The target is a DUF7661 domain-containing protein from Betaproteobacteria.

Target sequence: MRFDVYGRYRLEILRTAGGWQVYRETAGKRVPAHDLVLPPDLDAADIPAYLDDLLHELSPPGGRIVPL

Starting nanobody, numbered sequentially along the chain: QVQLVESGGGLVQAGGSLRLSCAASESISRLNEVGWFRQAPGPEREFVATILRYGSYPYYRNSVKGRFTISRDNAKNTVYLQMNNMKPEDTAVYYCAAIRVTSDSRDLVSIYWGQGTQVTVSS

Folding the sequences together gives this model.
């Protein structure tokens, strides 16, 4: 699944055997985001809220984590 | 740069309890996430528990839910992991971790790790 983060950058998040793997997308390339670790048992439906809580300082007024 | 120092590790019998502490070099109230990870011999470092600055409740790995409790003490600038009903599979080096998020530069997210503390659970 893919998300737009406050219009700043995009994340791709994949379910794996060990939990969630997070990638940053830039210029059509994806790079592992080792600085973003999601709880392995986090429900997929809760990922946008988790990211919003974690990355809140990056949000402009009315900013959102948008599914793509 | 955030410095994190763990303490409280040691040897405990199965069913026993330990409390880990993580002292931070800056105010933990400014850290977007503080948490605990662990690494046993062979497997990669695994998530244990975290608290988010803006979240309502801590998050736990399912295998420790109900047995472990993470908490903050902002006055002491310390994060705790209370580990109850411990099992041999909890044996690992436990690491404190923190994520700082700022909006004032292009690289906006930084993760910091402590040195680790050994926890050994004997049967």
């Amino acid at each position: 699944m893919r998300f737009d983060v406050y219009g700043r950058y995009r994340l791709e998040i994949l379910r794996t055997a060990g939990g969630w793997q997070v990638y940053r997308e830039t210029a059509g390339k994806r790079v592992p985001a080792h600085d973003l670790v999601l709880p392995p048992d986090l429900d997929a439906a809760d990922i946008p809220a988790y990211l919003d809580d974690l990355l809140h300082e990056l949000s402009p007024p009315g900013g959102r984590i948008v599914p793509l | 740069q955030v410095q994190l120092v763990e303490s409280g590790g040691g040897l405990v019998q199965a069913g026993g309890s330990l409390r880990l502490s993580c002292a931070a070099s800056e105010s933990i109230s400014r850290l977007n996430e503080v948490g605990w990870f662990r690494q046993a011999p062979g497997p990669e470092r695994e998530f244990v528990a975290t608290i988010l600055r803006y979240g309502s409740y801590p998050y736990y790995r399912n295998s420790v839910k109900g047995r472990f409790t993470i908490s903050r003490d902002n006055a002491k600038n310390t994060v705790y992991l209370q580990m109850n009903n411990m099992k041999p599979e909890d044996t690992a080096v436990y690491y404190c971790a923190a994520i700082r998020v700022t909006s004032d530069s292009r690289d906006l997210v930084s993760i910091y790790w402590g040195q680790g503390t050994q926890v050994t659970v004997s049967s």

All structures and binding effects described here, however plausible, are computed predictions and have not been measured.

The first variant, E33D/Y59F/L108F, is predicted to be strongly affinity-reducing. In the starting binder, E33 (CDR1) hydrogen-bonds to target Y50, Y59 (CDR2) rests against target P39, L42 and Y50, and L108 (CDR3) meets target L58. The variant has no reliable bound structure, and the three substitutions cannot be judged separately. The starting design stays the template, the best design so far, on which each variant is built.

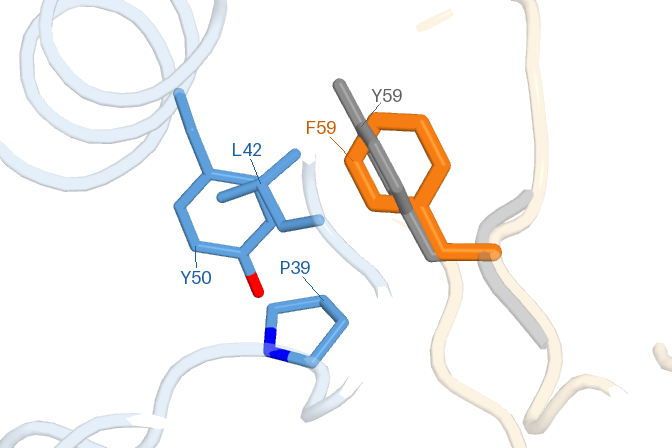
Y59F laid onto the template's pose by target P39, L42 and Y50, with the old side chain gray, the new one orange and the target blue. The close-ups each come from a single predicted structure, whose polar contacts are dashed; the discussion ignores those that don't recur across predictions.

According to the prediction, R53I/G55R/Y59R makes the binder much worse at holding the target. These CDR2 substitutions remove a salt bridge to target E57, add bulk beside target D53 and put a charge against the largely nonpolar patch of target P39, L42 and Y50. Any of them could explain why no convincing pose emerges.

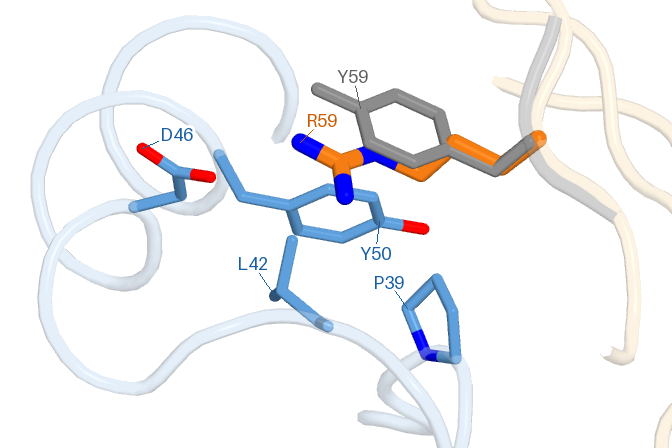
Y59R laid onto the template's pose near target P39, L42, D46 and Y50.

V101K, in CDR3, probably gives a much worse binder, as modelled. The valine sits against target L55 and L58, and with lysine the complex cannot be placed with confidence. A charge is likely unwelcome against these leucines.

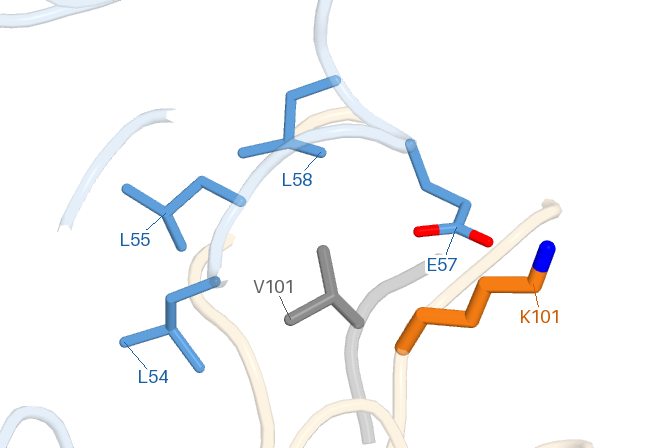
V101K laid onto the template's pose near target L54, L55, E57 and L58.

L52I, in CDR2, is annotated as affinity-reducing in the prediction. The leucine lies against target Y50, while isoleucine also reaches target D53 and L54. Touching more residues does not help here, perhaps because branching next to the backbone fits less comfortably.

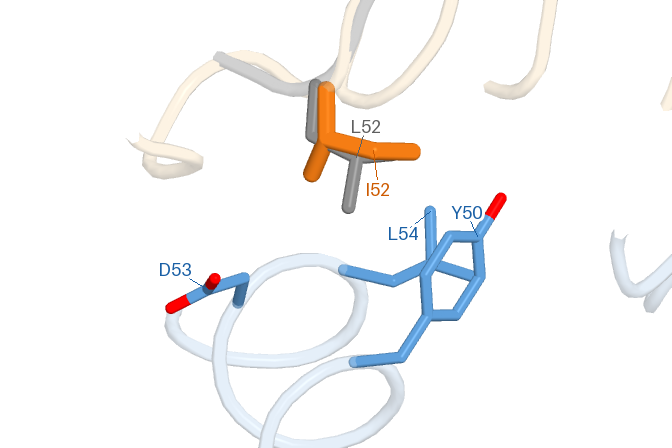
L52I beside target Y50, D53 and L54.

By the prediction, Y57K makes the binder better at holding the target. Neither side chain at this CDR2 position keeps a steady contact, although binder L52 now meets target D53 and L54. The benefit may be indirect, through loop shape or attraction to an acidic surface. Y57K enters the template.

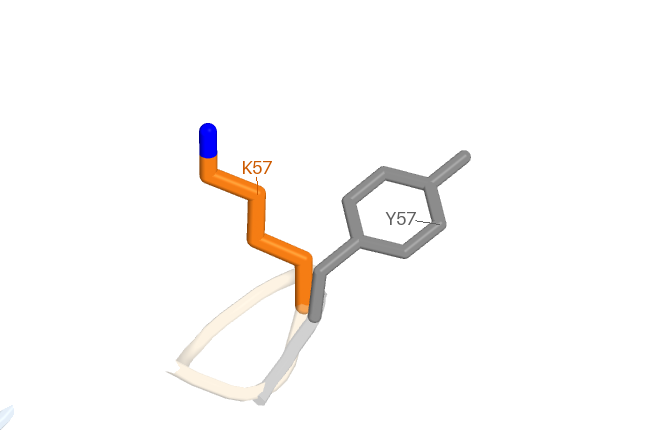
Y57K, with no target residue close enough to be drawn.

G55S/L108D/I111L is expected to give a better binder. Where glycine only grazed target D53, binder S55 hydrogen-bonds to it through both backbone and side chain, and binder Y54 adds a backbone bond to the same residue. In CDR3, D108 replaces a leucine that by now has no steady contact, forming a salt bridge with target R8 and touching target L58. Binder L111 keeps the isoleucine's contact with target D35. The new polar pairings plausibly account for the gain, though none is tested alone. All three substitutions are carried forward.

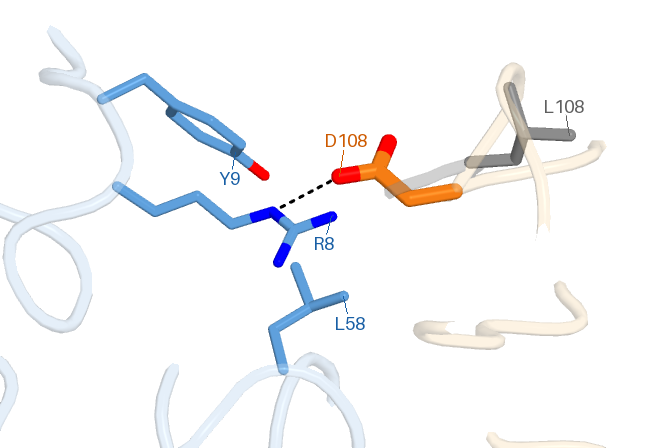
L108D beside target R8, Y9 and L58.

The computed annotation for N32R, in CDR1, is strongly affinity-reducing. The asparagine hydrogen-bonds to both the backbone of target L54 and target E57. Arginine keeps only the first bond, despite a charge that should suit glutamate. Binder Y54 also loses target E57, and binder D108 its salt bridge, suggesting that the longer side chain unsettles the interface.

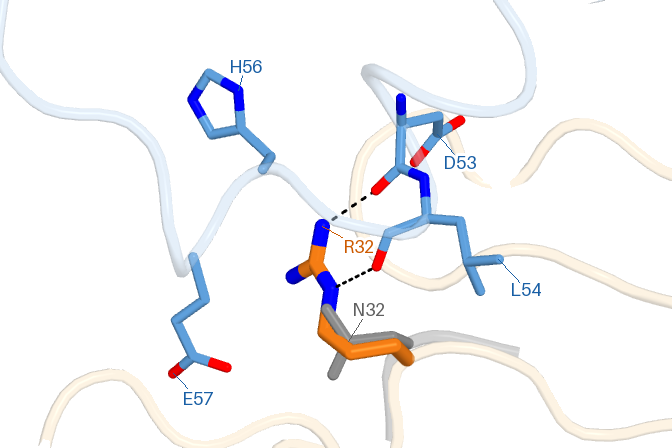
N32R beside target D53, L54, H56 and E57.

According to the prediction, E33M/Y54R/D108P leaves the binder no better or worse at holding the target. Binder M33 gives up the hydrogen bond to target Y50. Binder R54 trades the tyrosine's contacts with target D53 and E57 for a salt bridge with target D52, and binder P108 keeps target L58 but cannot pair with target R8. Gains and losses may cancel, and the template is unchanged.

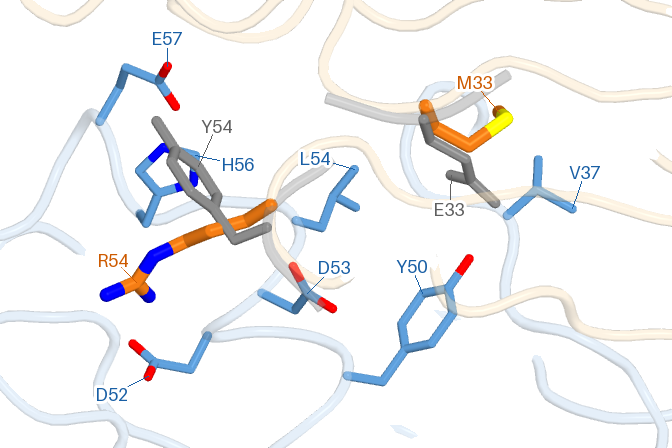
Y54R and E33M near target V37, Y50, D52, D53, L54, H56 and E57.

L52E is modelled as probably a much worse binder. The leucine lies against target Y50 and D53, and glutamate yields no dependable pose. It would replace nonpolar packing with a negative charge beside an aspartate, a likely source of repulsion.

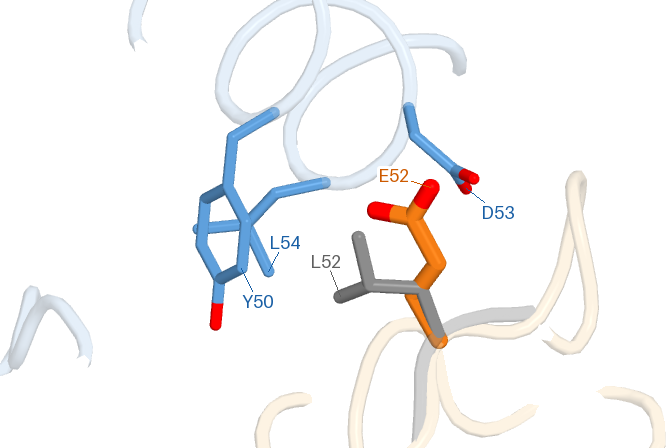
L52E laid onto the template's pose near target Y50, D53 and L54.

The CDR3 variant I99M/V101Y/V109M is predicted to be strongly affinity-reducing. Each new side chain keeps its predecessor's partners: target L54 for M99, target L55, E57 and L58 for Y101, and target D35 for M109, which adds a backbone hydrogen bond. However, binder D108 loses target R8 and L58, and binder N32 no longer presses against target L54. The added bulk may displace these neighbors.

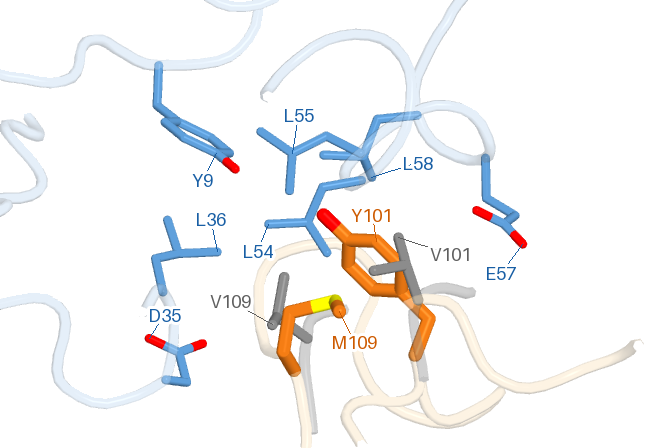
V101Y and V109M near target Y9, D35, L36, L54, L55, E57 and L58.

In the prediction, N32Y makes the binder much worse at holding the target. Tyrosine still hydrogen-bonds to target E57 but loses the asparagine's hold on target L54, including the backbone bond. Binder Y54 also stops packing against target D53 and E57, which suggests crowding by the ring.

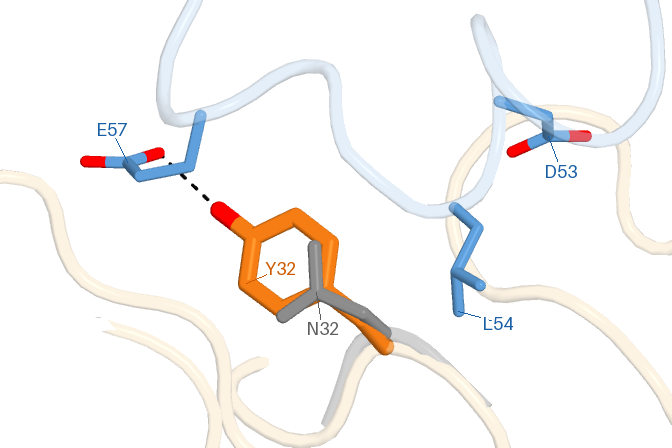
N32Y beside target D53, L54 and E57.

N32F is expected to give a much worse binder. Phenylalanine leans on target E57 but can form neither of the asparagine's hydrogen bonds, and binder Y54 again loses its packing against that glutamate. The site appears to need a compact polar group.

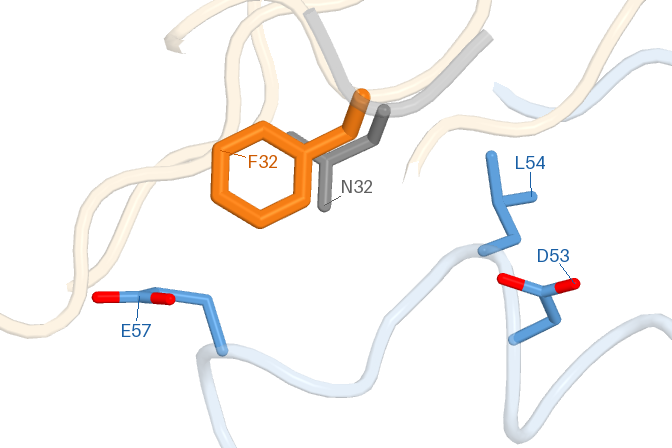
N32F beside target D53, L54 and E57.

The computed annotation for N32K/T50S/R53V is affinity-reducing. Binder K32 forms a salt bridge with target E57, but binder V53 loses the one arginine made, and the bond from position 32 to the target L54 backbone disappears. In CDR2, S50 lacks the threonine's contact with target Y50. The relocated salt bridge apparently does not repay these losses.

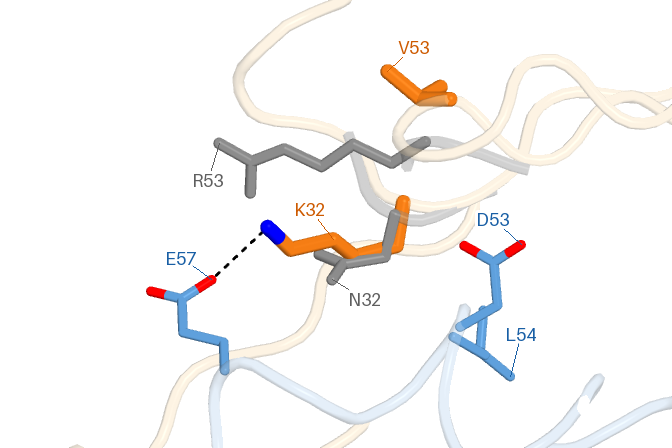
N32K and R53V near target D53, L54 and E57.

According to the prediction, Y54H/I99M/V101L makes the binder neither better nor worse at holding the target. Binder H54 preserves the tyrosine's hydrogen bonds to target D53 and E57, while binder M99 and L101 still cover target L54, L55 and L58. This similar chemistry seems tolerated, even though binder D108 loses its salt bridge. The template stays as it is.

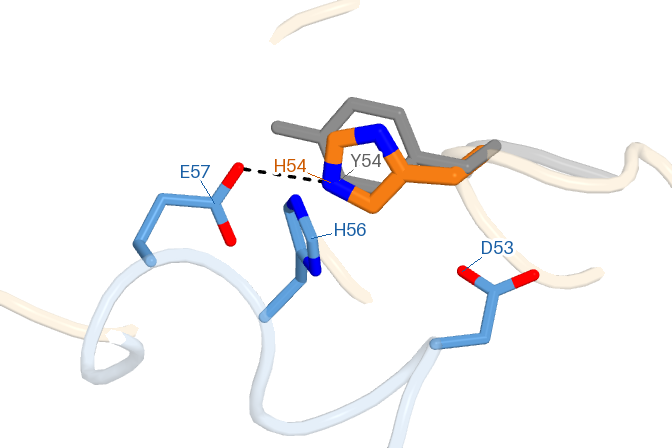
Y54H beside target D53, H56 and E57.

Y59E probably gives a much worse binder, as modelled. No credible pose is found once the ring spanning target P39, L42 and Y50 becomes a carboxylate. This patch likely wants a broad, uncharged partner.

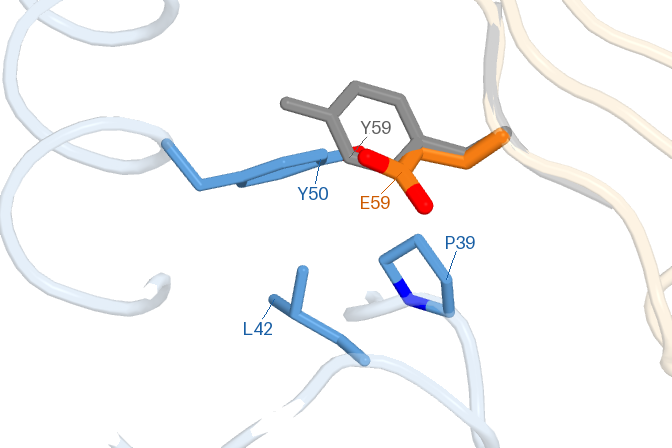
Y59E laid onto the template's pose near target P39, L42 and Y50.

S103R, in CDR3, is predicted to be affinity-neutral. Serine only brushes target R8, E57 and L58, whereas arginine lies against target L58 and hydrogen-bonds to the backbone of target S59. These contacts may merely offset the cost of fixing a flexible side chain in place. The substitution is not kept.

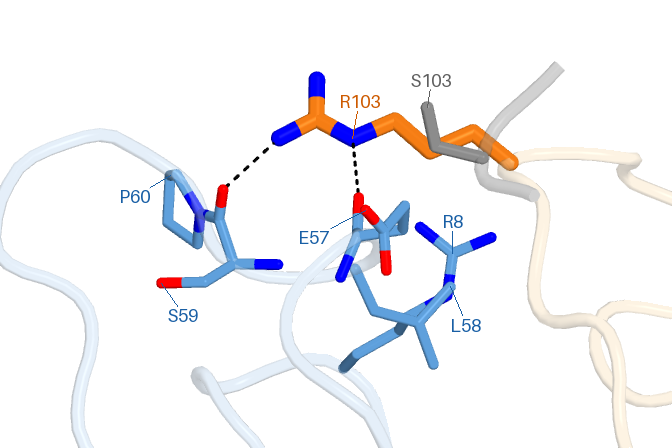
S103R beside target R8, E57, L58, S59 and P60.

By the prediction, E33M alone makes the binder better at holding the target. Glutamate hydrogen-bonds to target Y50 and rests on target L54, while methionine only skims both. Elsewhere, binder V109 gains target L36 and binder T50 loses target Y50. The contacts do not explain the gain well, but removing a charge from a largely nonpolar site may be worth more than the hydrogen bond. E33M joins the template.

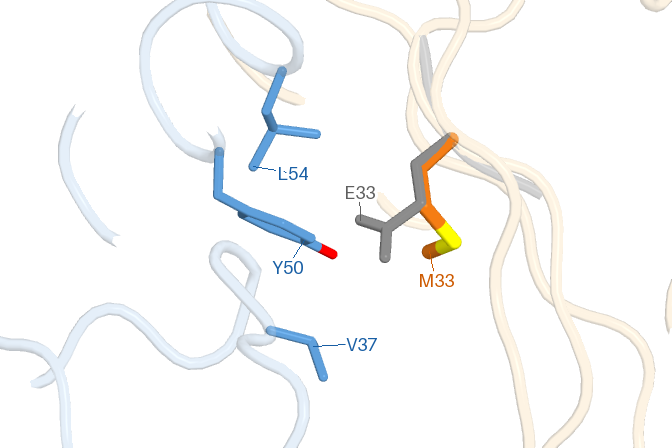
E33M beside target V37, Y50 and L54.

I28L/L52I/S103R is modelled as probably a worse binder. Binder position 28, in CDR1, makes no steady contact either way, and binder R103 only grazes the target. Binder I52 again reaches target L54, while binder N32 loses its packing there. Given the single substitutions already seen, L52I is the likeliest cause.

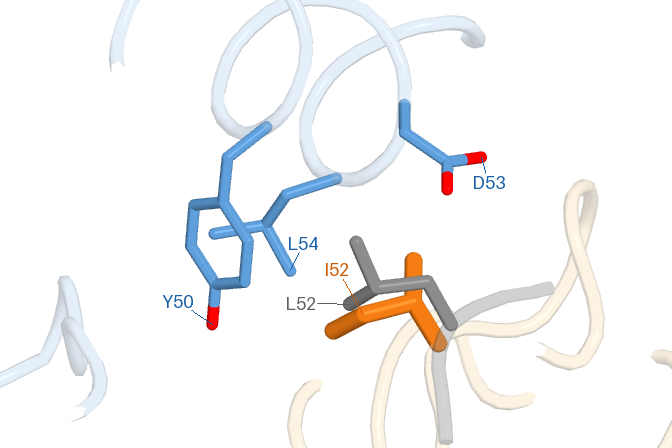
L52I beside target Y50, D53 and L54.

The computed annotation for L52P is affinity-reducing. Proline touches target Y50 and D53 just as leucine does. Binder T50 gains a hydrogen bond to target Y50, and binder V101 loses target E57. These changes say little about the cause, but proline may constrain CDR2 or fill the site less well.

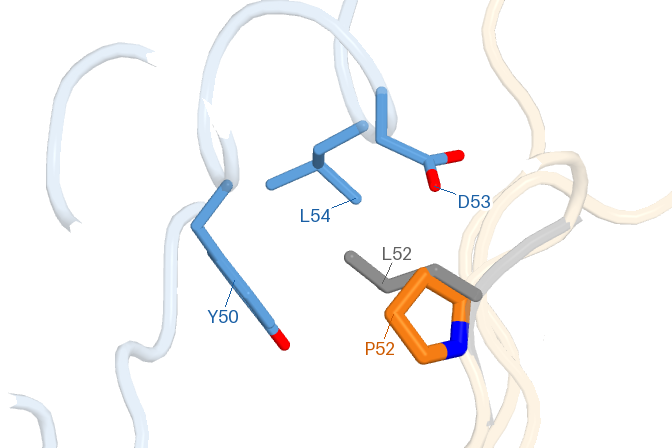
L52P beside target Y50, D53 and L54.

The best design overall is E33M/G55S/Y57K/L108D/I111L. It is predicted to bind far better than the starting nanobody, with a confidently modelled interface.

Final sequence: QVQLVESGGGLVQAGGSLRLSCAASESISRLNMVGWFRQAPGPEREFVATILRYSSKPYYRNSVKGRFTISRDNAKNTVYLQMNNMKPEDTAVYYCAAIRVTSDSRDDVSLYWGQGTQVTVSS

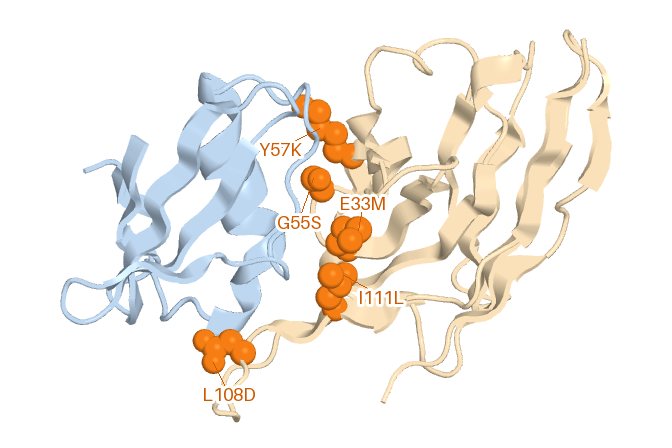
The final complex, with the target pale blue, the binder pale orange and the side chains that differ from the start as orange spheres.

Against this target, the predictions favor polar partners for the acidic residues of its helix. Binder N32 links target E57 with the L54 backbone, R53 forms a salt bridge to target E57, and Y54 and S55 hydrogen-bond to target D53. Position 32 does best as asparagine, since every larger replacement fares worse. Aspartate at binder position 108 suits target R8, though its salt bridge appears dispensable.

The nonpolar surfaces favor uncharged side chains of the right shape: binder L52 on target Y50, Y59 across target P39, L42 and Y50, and medium-sized residues such as I99 and V101 on target L54, L55 and L58. Methionine is preferred to glutamate at binder position 33, and lysine to tyrosine at 57. Framework F37, F47 and N62 hold target V37, P39, P40 and D41, but remain untested.

The predictions argue against bulk at binder position 32, isoleucine or proline at 52, and the charges tried at 52, 59 and 101. They also caution against choosing a substitution simply because it touches more of the target.